Target, a bacterial DUF6953 family protein (possibly a single domain of it): MTTAAVAEWMLAQVRERGMLEQEVAVYAIFRQFGAEFTYTNENGSPAIARPVLNAFKRLSGDEVVWSRADRSWRLREHYDRVGRQQE

Starting binder, a nanobody of 124 residues: QVQLQESGGGLVQAGGSLKLSCTASGLTDFTIYLGWFRQIARKKREFVASISNLGGKTNYLDSVKGRFIISRDDAKNTLYLQMNSLKPEDTAVYYCAAGTSSLNRRLEERYDYWGQGTQVTVSS

Computed backbone of the complex, before any changes:
């Protein structure tokens, strides 16, 4: 399993479901791909490994945005601001 | 099929304790949260407690915090609610629930699967 394969899976989830919550993604990645693609941050919370996030950012490009309010990735809408981070 | 079954309810005097169990089967890789809700007659289901399947982070209704303890046993796919220092106002049907979203996890609408409930009655 590779970081590229996990990133492709993440993009597929966003496309299929319209949205992918970060915590849901961490759990599903751990279950489907294994612990090497996640880590425990300094607060004790599970998180997605940075190489996976970097690969996902490169793969998804402008198609996907990050919603701070929902702590989720979703498909870009016409009304979104330029850039990945949205409110 | 996701199936949830509660057990452990009953009649107990105020100040007493009960431990509820919920056995789960068919949970998916997207089932991130398990929780307990309760329903007093003619009211909406009230959030009681939740636990994350990843990392074990818990959340409690303020009125039960310090008295109730949610926990789970991954090997047995079983969720628990230890209820201590029970009060008559804790009398309700208690439901086990499982959800695929972490957003607003206190809301019953965020839980996709439900048990049939177990009655807890706390007498004065």
């Amino acid at each position: 399993m590779t970081t590229a394969a996990v990133a492709e899976w993440m993009l597929a989830q966003v496309r299929e479901r319209g949205m992918l919550e970060q915590e849901v993604a961490v759990y599903a990645i751990f279950r489907q791909f294994g612990a090497e693609f996640t880590y425990t941050n300094e607060n004790g919370s599970p998180a997605i490994a940075r190489p996976v996030l970097n690969a996902f950012k490169r793969l998804s490009g402008d198609e996907v945005v990050w919603s701070r309010a929902d702590r989720s990735w979703r498909l870009r809408e016409h009304y979104d601001r330029v850039g990945r981070q949205q409110e | 099929q996701v199936q949830l079954q509660e057990s452990g309810g009953g009649l107990v005097q105020a100040g007493g304790s009960l431990k509820l169990s919920c056995t789960a089967s068919g949970l998916t890789d997207f089932t991130i949260y398990l929780g307990w809700f309760r329903q007093i007659a003619r009211k909406k289901r009230e959030f009681v407690a939740s636990i994350s399947n990843l990392g074990g982070k818990t959340n409690y209704l303020d009125s039960v915090k310090g008295r109730f303890i949610i926990s789970r046993d991954d090997a047995k796919n079983t969720l628990y609610l230890q209820m201590n220092s029970l009060k008559p106002e804790d009398t309700a049907v208690y439901y086990c629930a499982a959800g695929t979203s972490s957003l607003n996890r206190r809301l019953e609408e965020r839980y996709d699967y439900w048990g049939q409930g177990t009655q807890v009655t706390v007498s004065s």

The site is mostly helical, taking in the target's W9, R17, E23, V24, V26, Y27, A28, F30, R31, Q32 and D70, with E21 and P46 on strands. The binder's CDR1 lies against the helices, CDR2 sits around target Y27, and CDR3 reaches target E21. Numbering is sequential along each chain, with no antibody scheme, and every swap is in the binder. Structures and outcomes here all come from computation, and no affinity is measured.

## Mutant 1: L54M, S102A

In CDR2, L54 rests against the target's V26, Y27, F30 and P46. In CDR3, S102 hydrogen-bonds to target E21 and E23. The mutant is predicted to bind more tightly than the start and becomes the running best. M54 covers the same patch, while A102 keeps only the backbone bond to E21 and packing against E23. Flexible methionine may fit the hydrophobic patch better, and the serine hydroxyl seems dispensable.

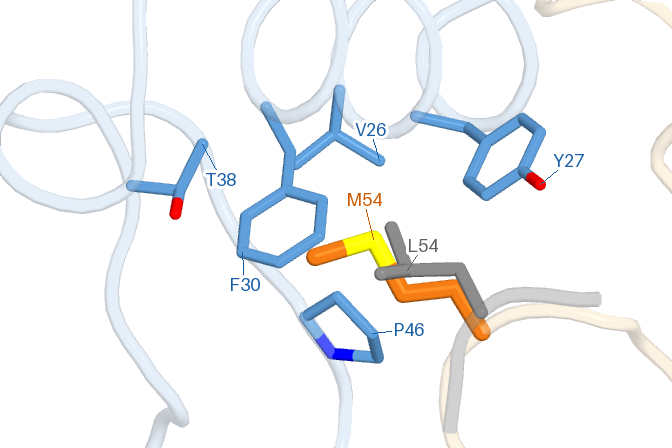
L54M beside target V26, Y27, F30 and P46, with the old side chain gray, the new one orange and target residues blue. Each close-up shows one of several predicted models, with close polar atoms joined by dashes; the text goes by what most predictions agree on, which may be fewer bonds.

## Mutant 2: S101A, L103F

Both sit in CDR3, where S101 hydrogen-bonds to target E21 and L103 touches E21 and D70. Predicted affinity decreases sharply, and the running best stands. No reliable pose emerges. Alanine has no hydroxyl to offer the carboxylate, and phenylalanine may be too bulky.

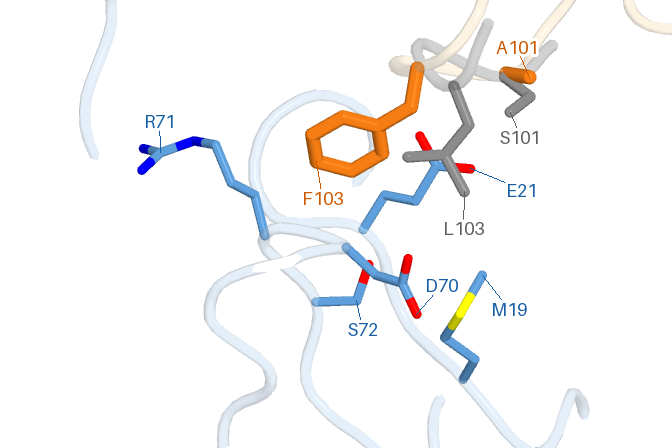
L103F and S101A laid onto the earlier pose, near target M19, E21 and D70.

## Mutant 3: F30Y, N53K

The binder's F30, in CDR1, lies on target W9, V24 and A28, and N53, in CDR2, leans on target Y27. Predicted affinity is essentially unchanged, so neither swap is kept. Y30 hydrogen-bonds to target Q13 and trades A28 for R17, while K53 stays on Y27. The new bond may merely repay the cost of taking a hydroxyl out of water.

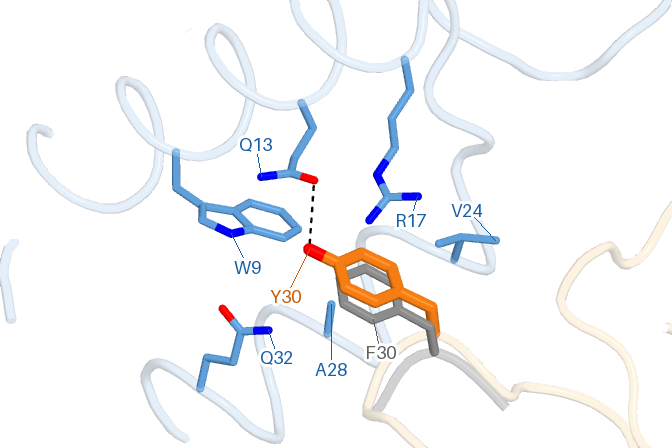
F30Y among target W9, Q13, R17, V24 and A28.

## Mutant 4: A102G, L103V

A102 touches target E23 and bonds to E21 through its backbone, and L103 contacts target E21 and D70. The pair is computed to be strongly unfavorable and is dropped. The binder cannot be placed with confidence. Glycine may loosen the loop, and valine may be too short to pack.

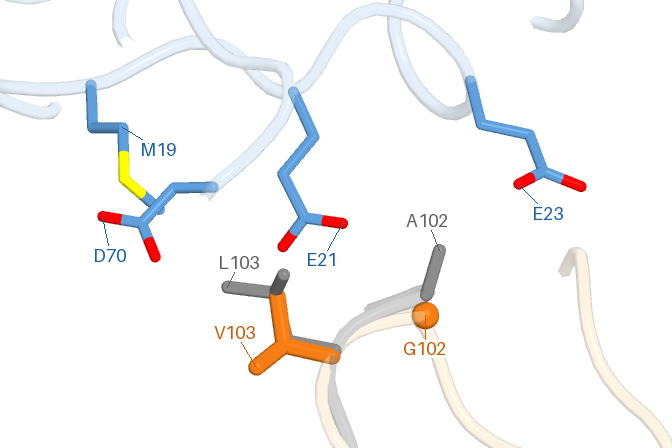
L103V and A102G overlaid on the earlier pose, by target E21, E23 and D70.

## Mutant 5: N53M, G55V

In CDR2, N53 lies against target Y27, and G55 only grazes target P46. This mutant is predicted to bind far more tightly, and both swaps enter the running best. M53 remains on Y27, V55 now packs against P46, and the binder's D29 picks up target A28. Nonpolar side chains plausibly suit these two rings, though the swaps' shares cannot be separated.

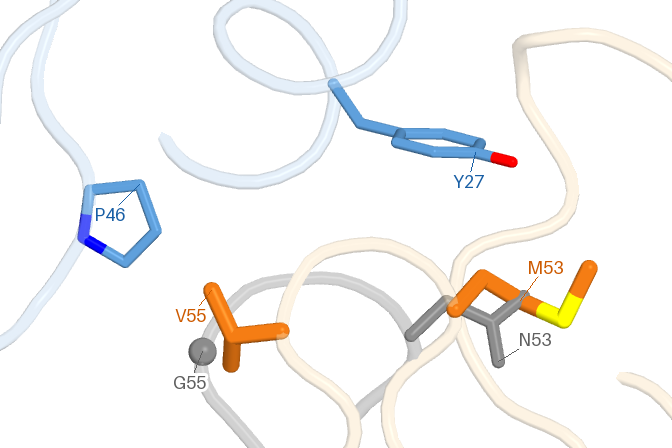
N53M and G55V with target Y27 and P46.

## Mutant 6: I32K, S101T

I32, in CDR1, sits on the target's V24 and Y27, and S101 bonds to target E21. Predicted affinity falls steeply, and the swaps are discarded. The modelled pose is unreliable. Lysine would bring charge to a hydrophobic contact, and threonine's extra methyl might crowd the approach to E21.

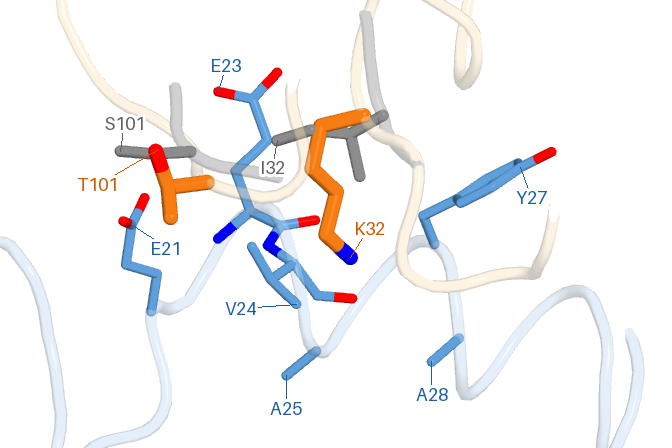
I32K and S101T placed on the earlier pose, near target E21, V24 and Y27.

## Mutant 7: M54T, R105I

M54 spans the target's V26, Y27, F30 and P46, whereas R105, in CDR3, has no lasting contact. The mutant is predicted to bind more weakly and is set aside. T54 keeps Y27 and hydrogen-bonds to target E23, but gives up the rest of the patch, and the binder's Y33 loses E23. I105 also stays clear of the target. Lost hydrophobic coverage is the likely cost.

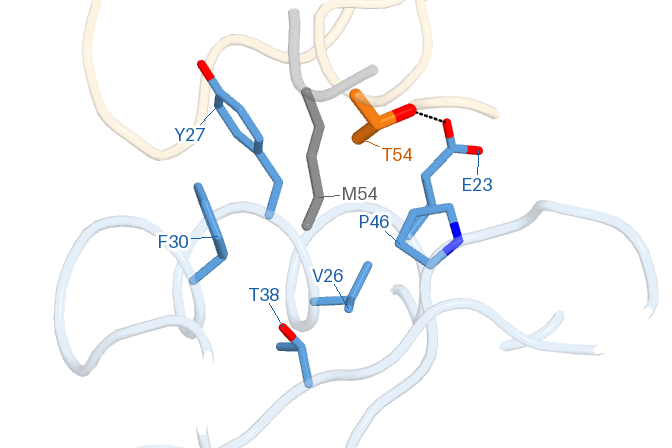
M54T with target E23, V26, Y27, F30 and P46.

## Mutant 8: Y33H, T100I

Y33, in CDR1, both packs against and hydrogen-bonds to target E23. T100, in CDR3, brushes target E21 and V24. The swaps are computed to be unfavorable, leaving the running best as it is. H33 holds no steady contact, and I100 merely skims V24. Histidine is probably too short to reach E23, with nothing gained in exchange.

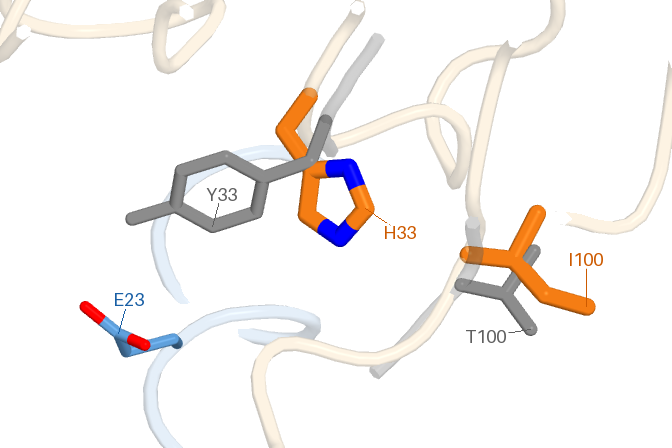
T100I and Y33H with target E23.

## Mutant 9: D29E, L103T

D29, in CDR1, forms a salt bridge with target R31, hydrogen-bonds to Q32 and touches A28. L103 meets target E21 and D70. A large decrease in predicted affinity rules the pair out. No dependable pose is found. Glutamate may overshoot aspartate's partners, and threonine offers less nonpolar surface than leucine.

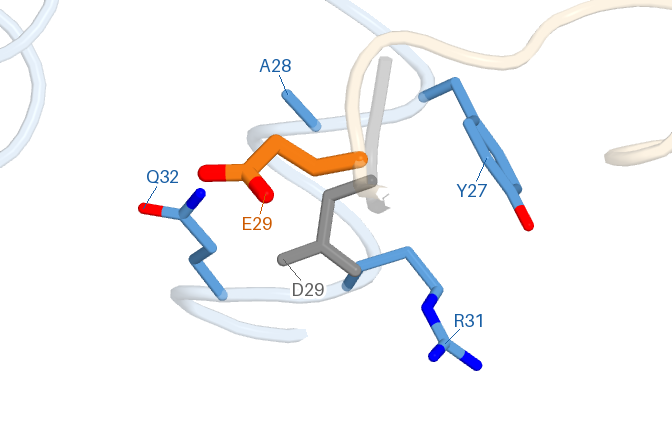
D29E on the earlier pose, beside target A28, R31 and Q32.

## Mutant 10: D29E, R105H

D29 again starts paired with target R31 and Q32, and R105 has no steady partner. The mutant is predicted to bind much more weakly and is not kept. Its placement is again uncertain. D29E is shared with mutant 9, which suggests that side-chain length matters here as well as charge, though the swap is not tested alone.

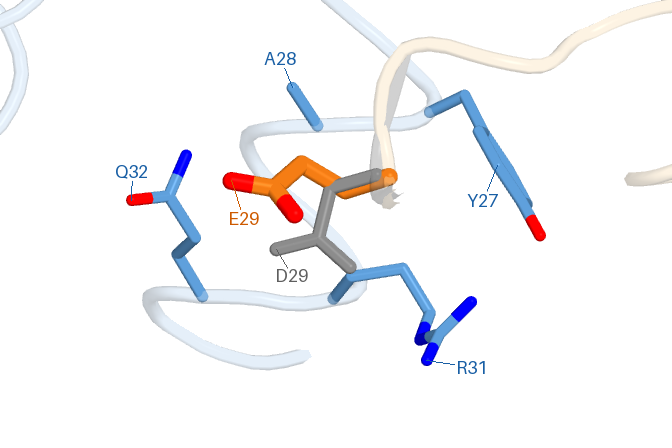
D29E near target Y27, A28, R31 and Q32.

## Mutant 11: T100K, A102R

T100 lightly touches target E21 and V24, and A102 sits against target E21 and E23. Predicted affinity decreases greatly, and the running best holds. The model settles on no trustworthy pose. Positive charges might seem a match for the glutamates, but such long side chains may not fit where the backbone comes so close.

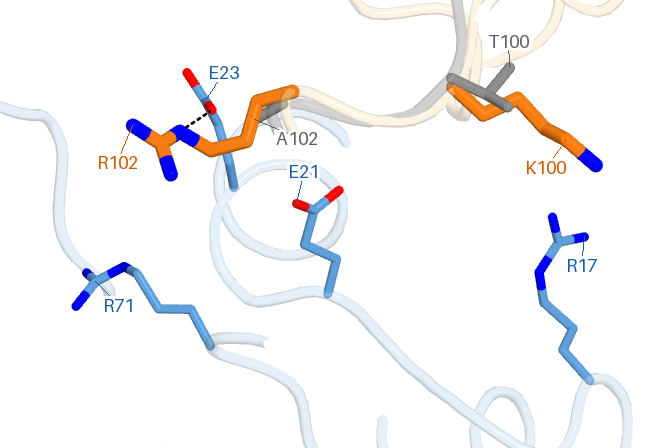
A102R and T100K with target R17, E21, E23 and R71.

## Mutant 12: T31S, S101E

T31, in CDR1, just reaches target Y27, and S101 donates a hydrogen bond to target E21. The combination is computed to be highly unfavorable and is dropped. S31 grazes Y27 as before, but E101 puts a negative charge beside E21. Repulsion in place of a hydrogen bond is the likeliest cause.

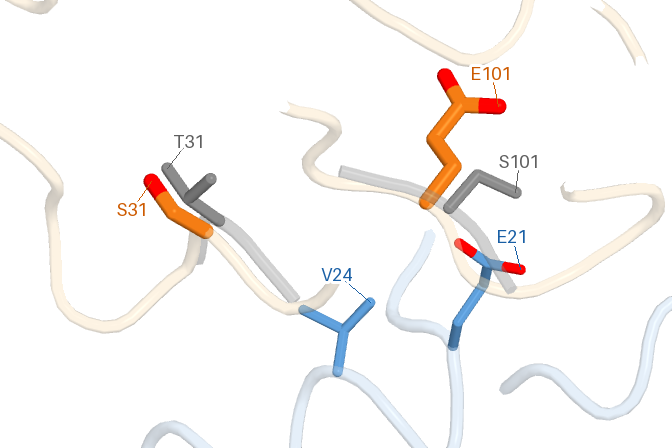
S101E and T31S with target E21 and V24.

## Mutant 13: Y33R, T100N

Y33 holds target E23 by packing and a hydrogen bond, while T100 skims target E21 and V24. Predicted affinity decreases, so the running best stays. R33 forms a salt bridge with E23, N100 hardly touches V24, and the binder's D29 loses target A28. An exposed salt bridge may be worth less than the ring packing it replaces.

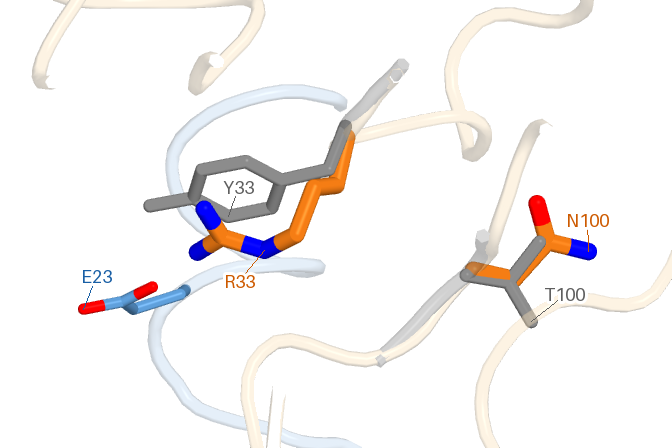
Y33R and T100N with target E23.

## Mutant 14: V55E, L103I

V55 rests on target P46, and L103 on target E21 and D70. Predicted affinity increases, making this the running best. E55 still packs against P46, although its charge lies near that of target E23, and I103 keeps E21 but leaves D70. The contacts do not explain the gain.

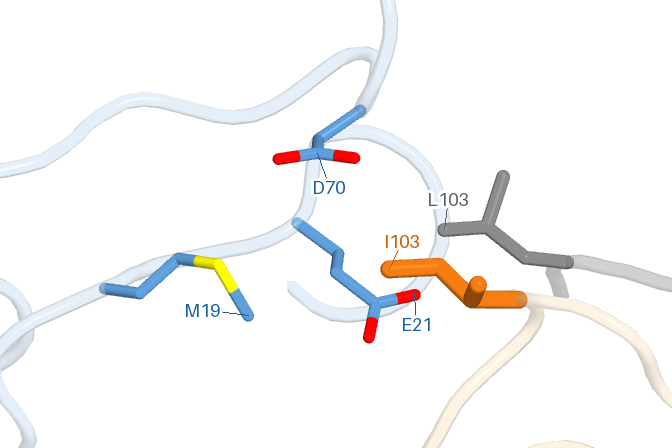
L103I beside target M19, E21 and D70.

## Mutant 15: Y33L, E55G

Y33 bonds to target E23, and E55 lies on target P46, close to the like charge of E23. The mutant is predicted to bind about as tightly as the running best, which is retained. L33 makes no lasting contact and G55 scarcely reaches P46, but the binder's I32 now touches E23 and its S52 hydrogen-bonds to it. These contacts, with relief of the repulsion, may offset the losses.

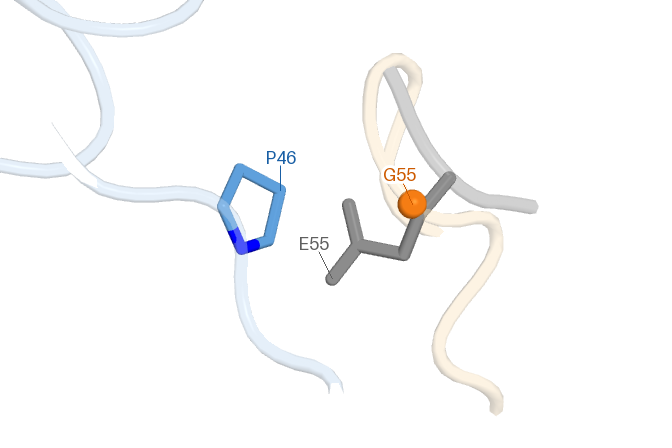
E55G next to target P46.

## Mutant 16: D29Y, T100V

D29 touches the target's A28, R31 and Q32 and is salt-bridged to R31. T100 grazes target V24. The mutant is predicted to bind far more weakly and is discarded. Y29 touches the same residues but cannot form the salt bridge, and V100 remains marginal. The missing charge pair probably accounts for much of the loss.

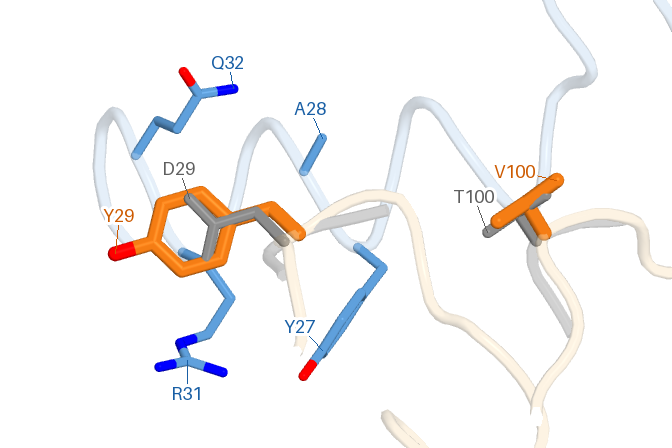
D29Y and T100V with target Y27, A28, R31 and Q32.

## Mutant 17: Y33L, I103L

Y33 engages target E23, and I103 lies against target E21. These swaps are computed to be unfavorable and are not carried forward. L33 again lacks a steady partner, while L103 regains target D70. Unlike in mutant 15, no other binder residue takes up E23 and E55 remains nearby, which may explain the difference. Isoleucine may also simply suit position 103 better.

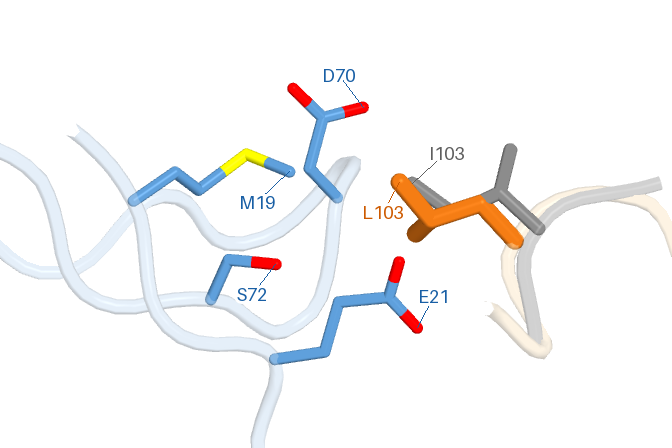
I103L near target M19, E21 and D70.

## Mutant 18: S101P, I103T

S101 hydrogen-bonds to target E21, and I103 packs against the same residue. Predicted affinity drops a long way, and the running best is unchanged. No convincing pose results. Proline removes the hydroxyl and constrains the loop, while threonine makes position 103 smaller and more polar.

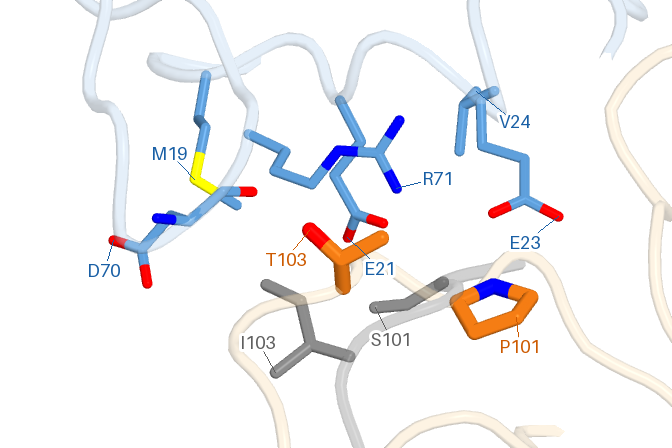
I103T and S101P superposed on the earlier pose, around target E21, E23 and D70.

## Mutant 19: F30M, S101R

The binder's F30 nestles among target W9, R17, V24 and A28, and S101 bonds to target E21. The pair is computed to be very unfavorable and is dropped. The binder's position is left uncertain. Methionine lacks a flat ring to lay against W9, and arginine may be too large for serine's place despite its complementary charge.

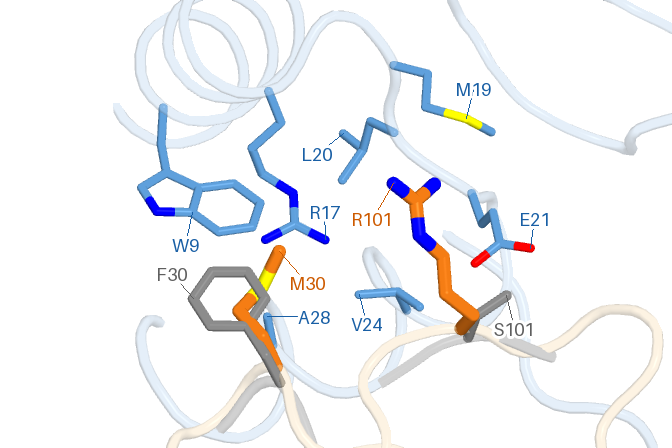
F30M and S101R with target W9, R17, E21, V24 and A28.

## The overall best

Mutant 14 is the overall best, carrying N53M, L54M, G55E, S102A and L103I relative to the start. It is predicted to bind far more tightly than the starting nanobody, and its modelled interface is moderately confident.

Final sequence: QVQLQESGGGLVQAGGSLKLSCTASGLTDFTIYLGWFRQIARKKREFVASISMMEGKTNYLDSVKGRFIISRDDAKNTLYLQMNSLKPEDTAVYYCAAGTSAINRRLEERYDYWGQGTQVTVSS

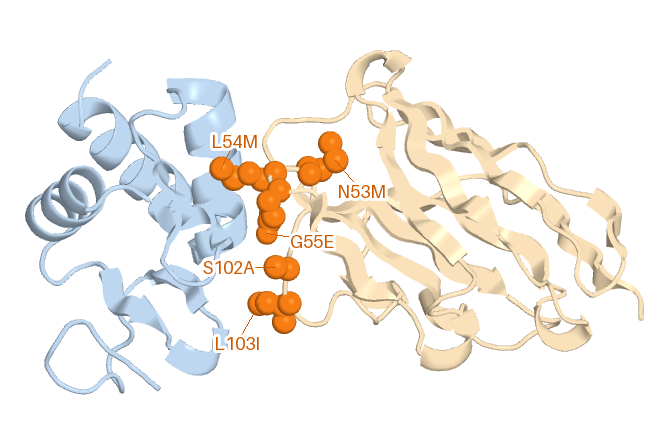
The whole final complex, with the target pale blue, the binder pale orange and side chains that differ from the start as orange spheres.

## What this target wants

The predictions favor nonpolar coverage of the target's V26, Y27, F30 and P46, with methionines at binder positions 53 and 54. Valine and glutamate at 55 both reach P46. In CDR1 they favor an aromatic ring at 30 against target W9 and V24, isoleucine at 32 on V24 and Y27, and aspartate at 29 paired with R31. Target E23 seems to want a hydrogen-bond partner, usually the binder's Y33.

Around target E21, they favor a compact CDR3, with serine at 101, alanine at 102 and isoleucine or leucine at 103. Every mutant that replaces S101 or D29 is predicted to bind far more weakly, although each carries a second swap.

The predictions argue against shrinking position 54, placing an acid at 101, and adding long basic side chains to CDR3 just because the target offers glutamates. On this surface, fit appears to matter at least as much as opposite charge.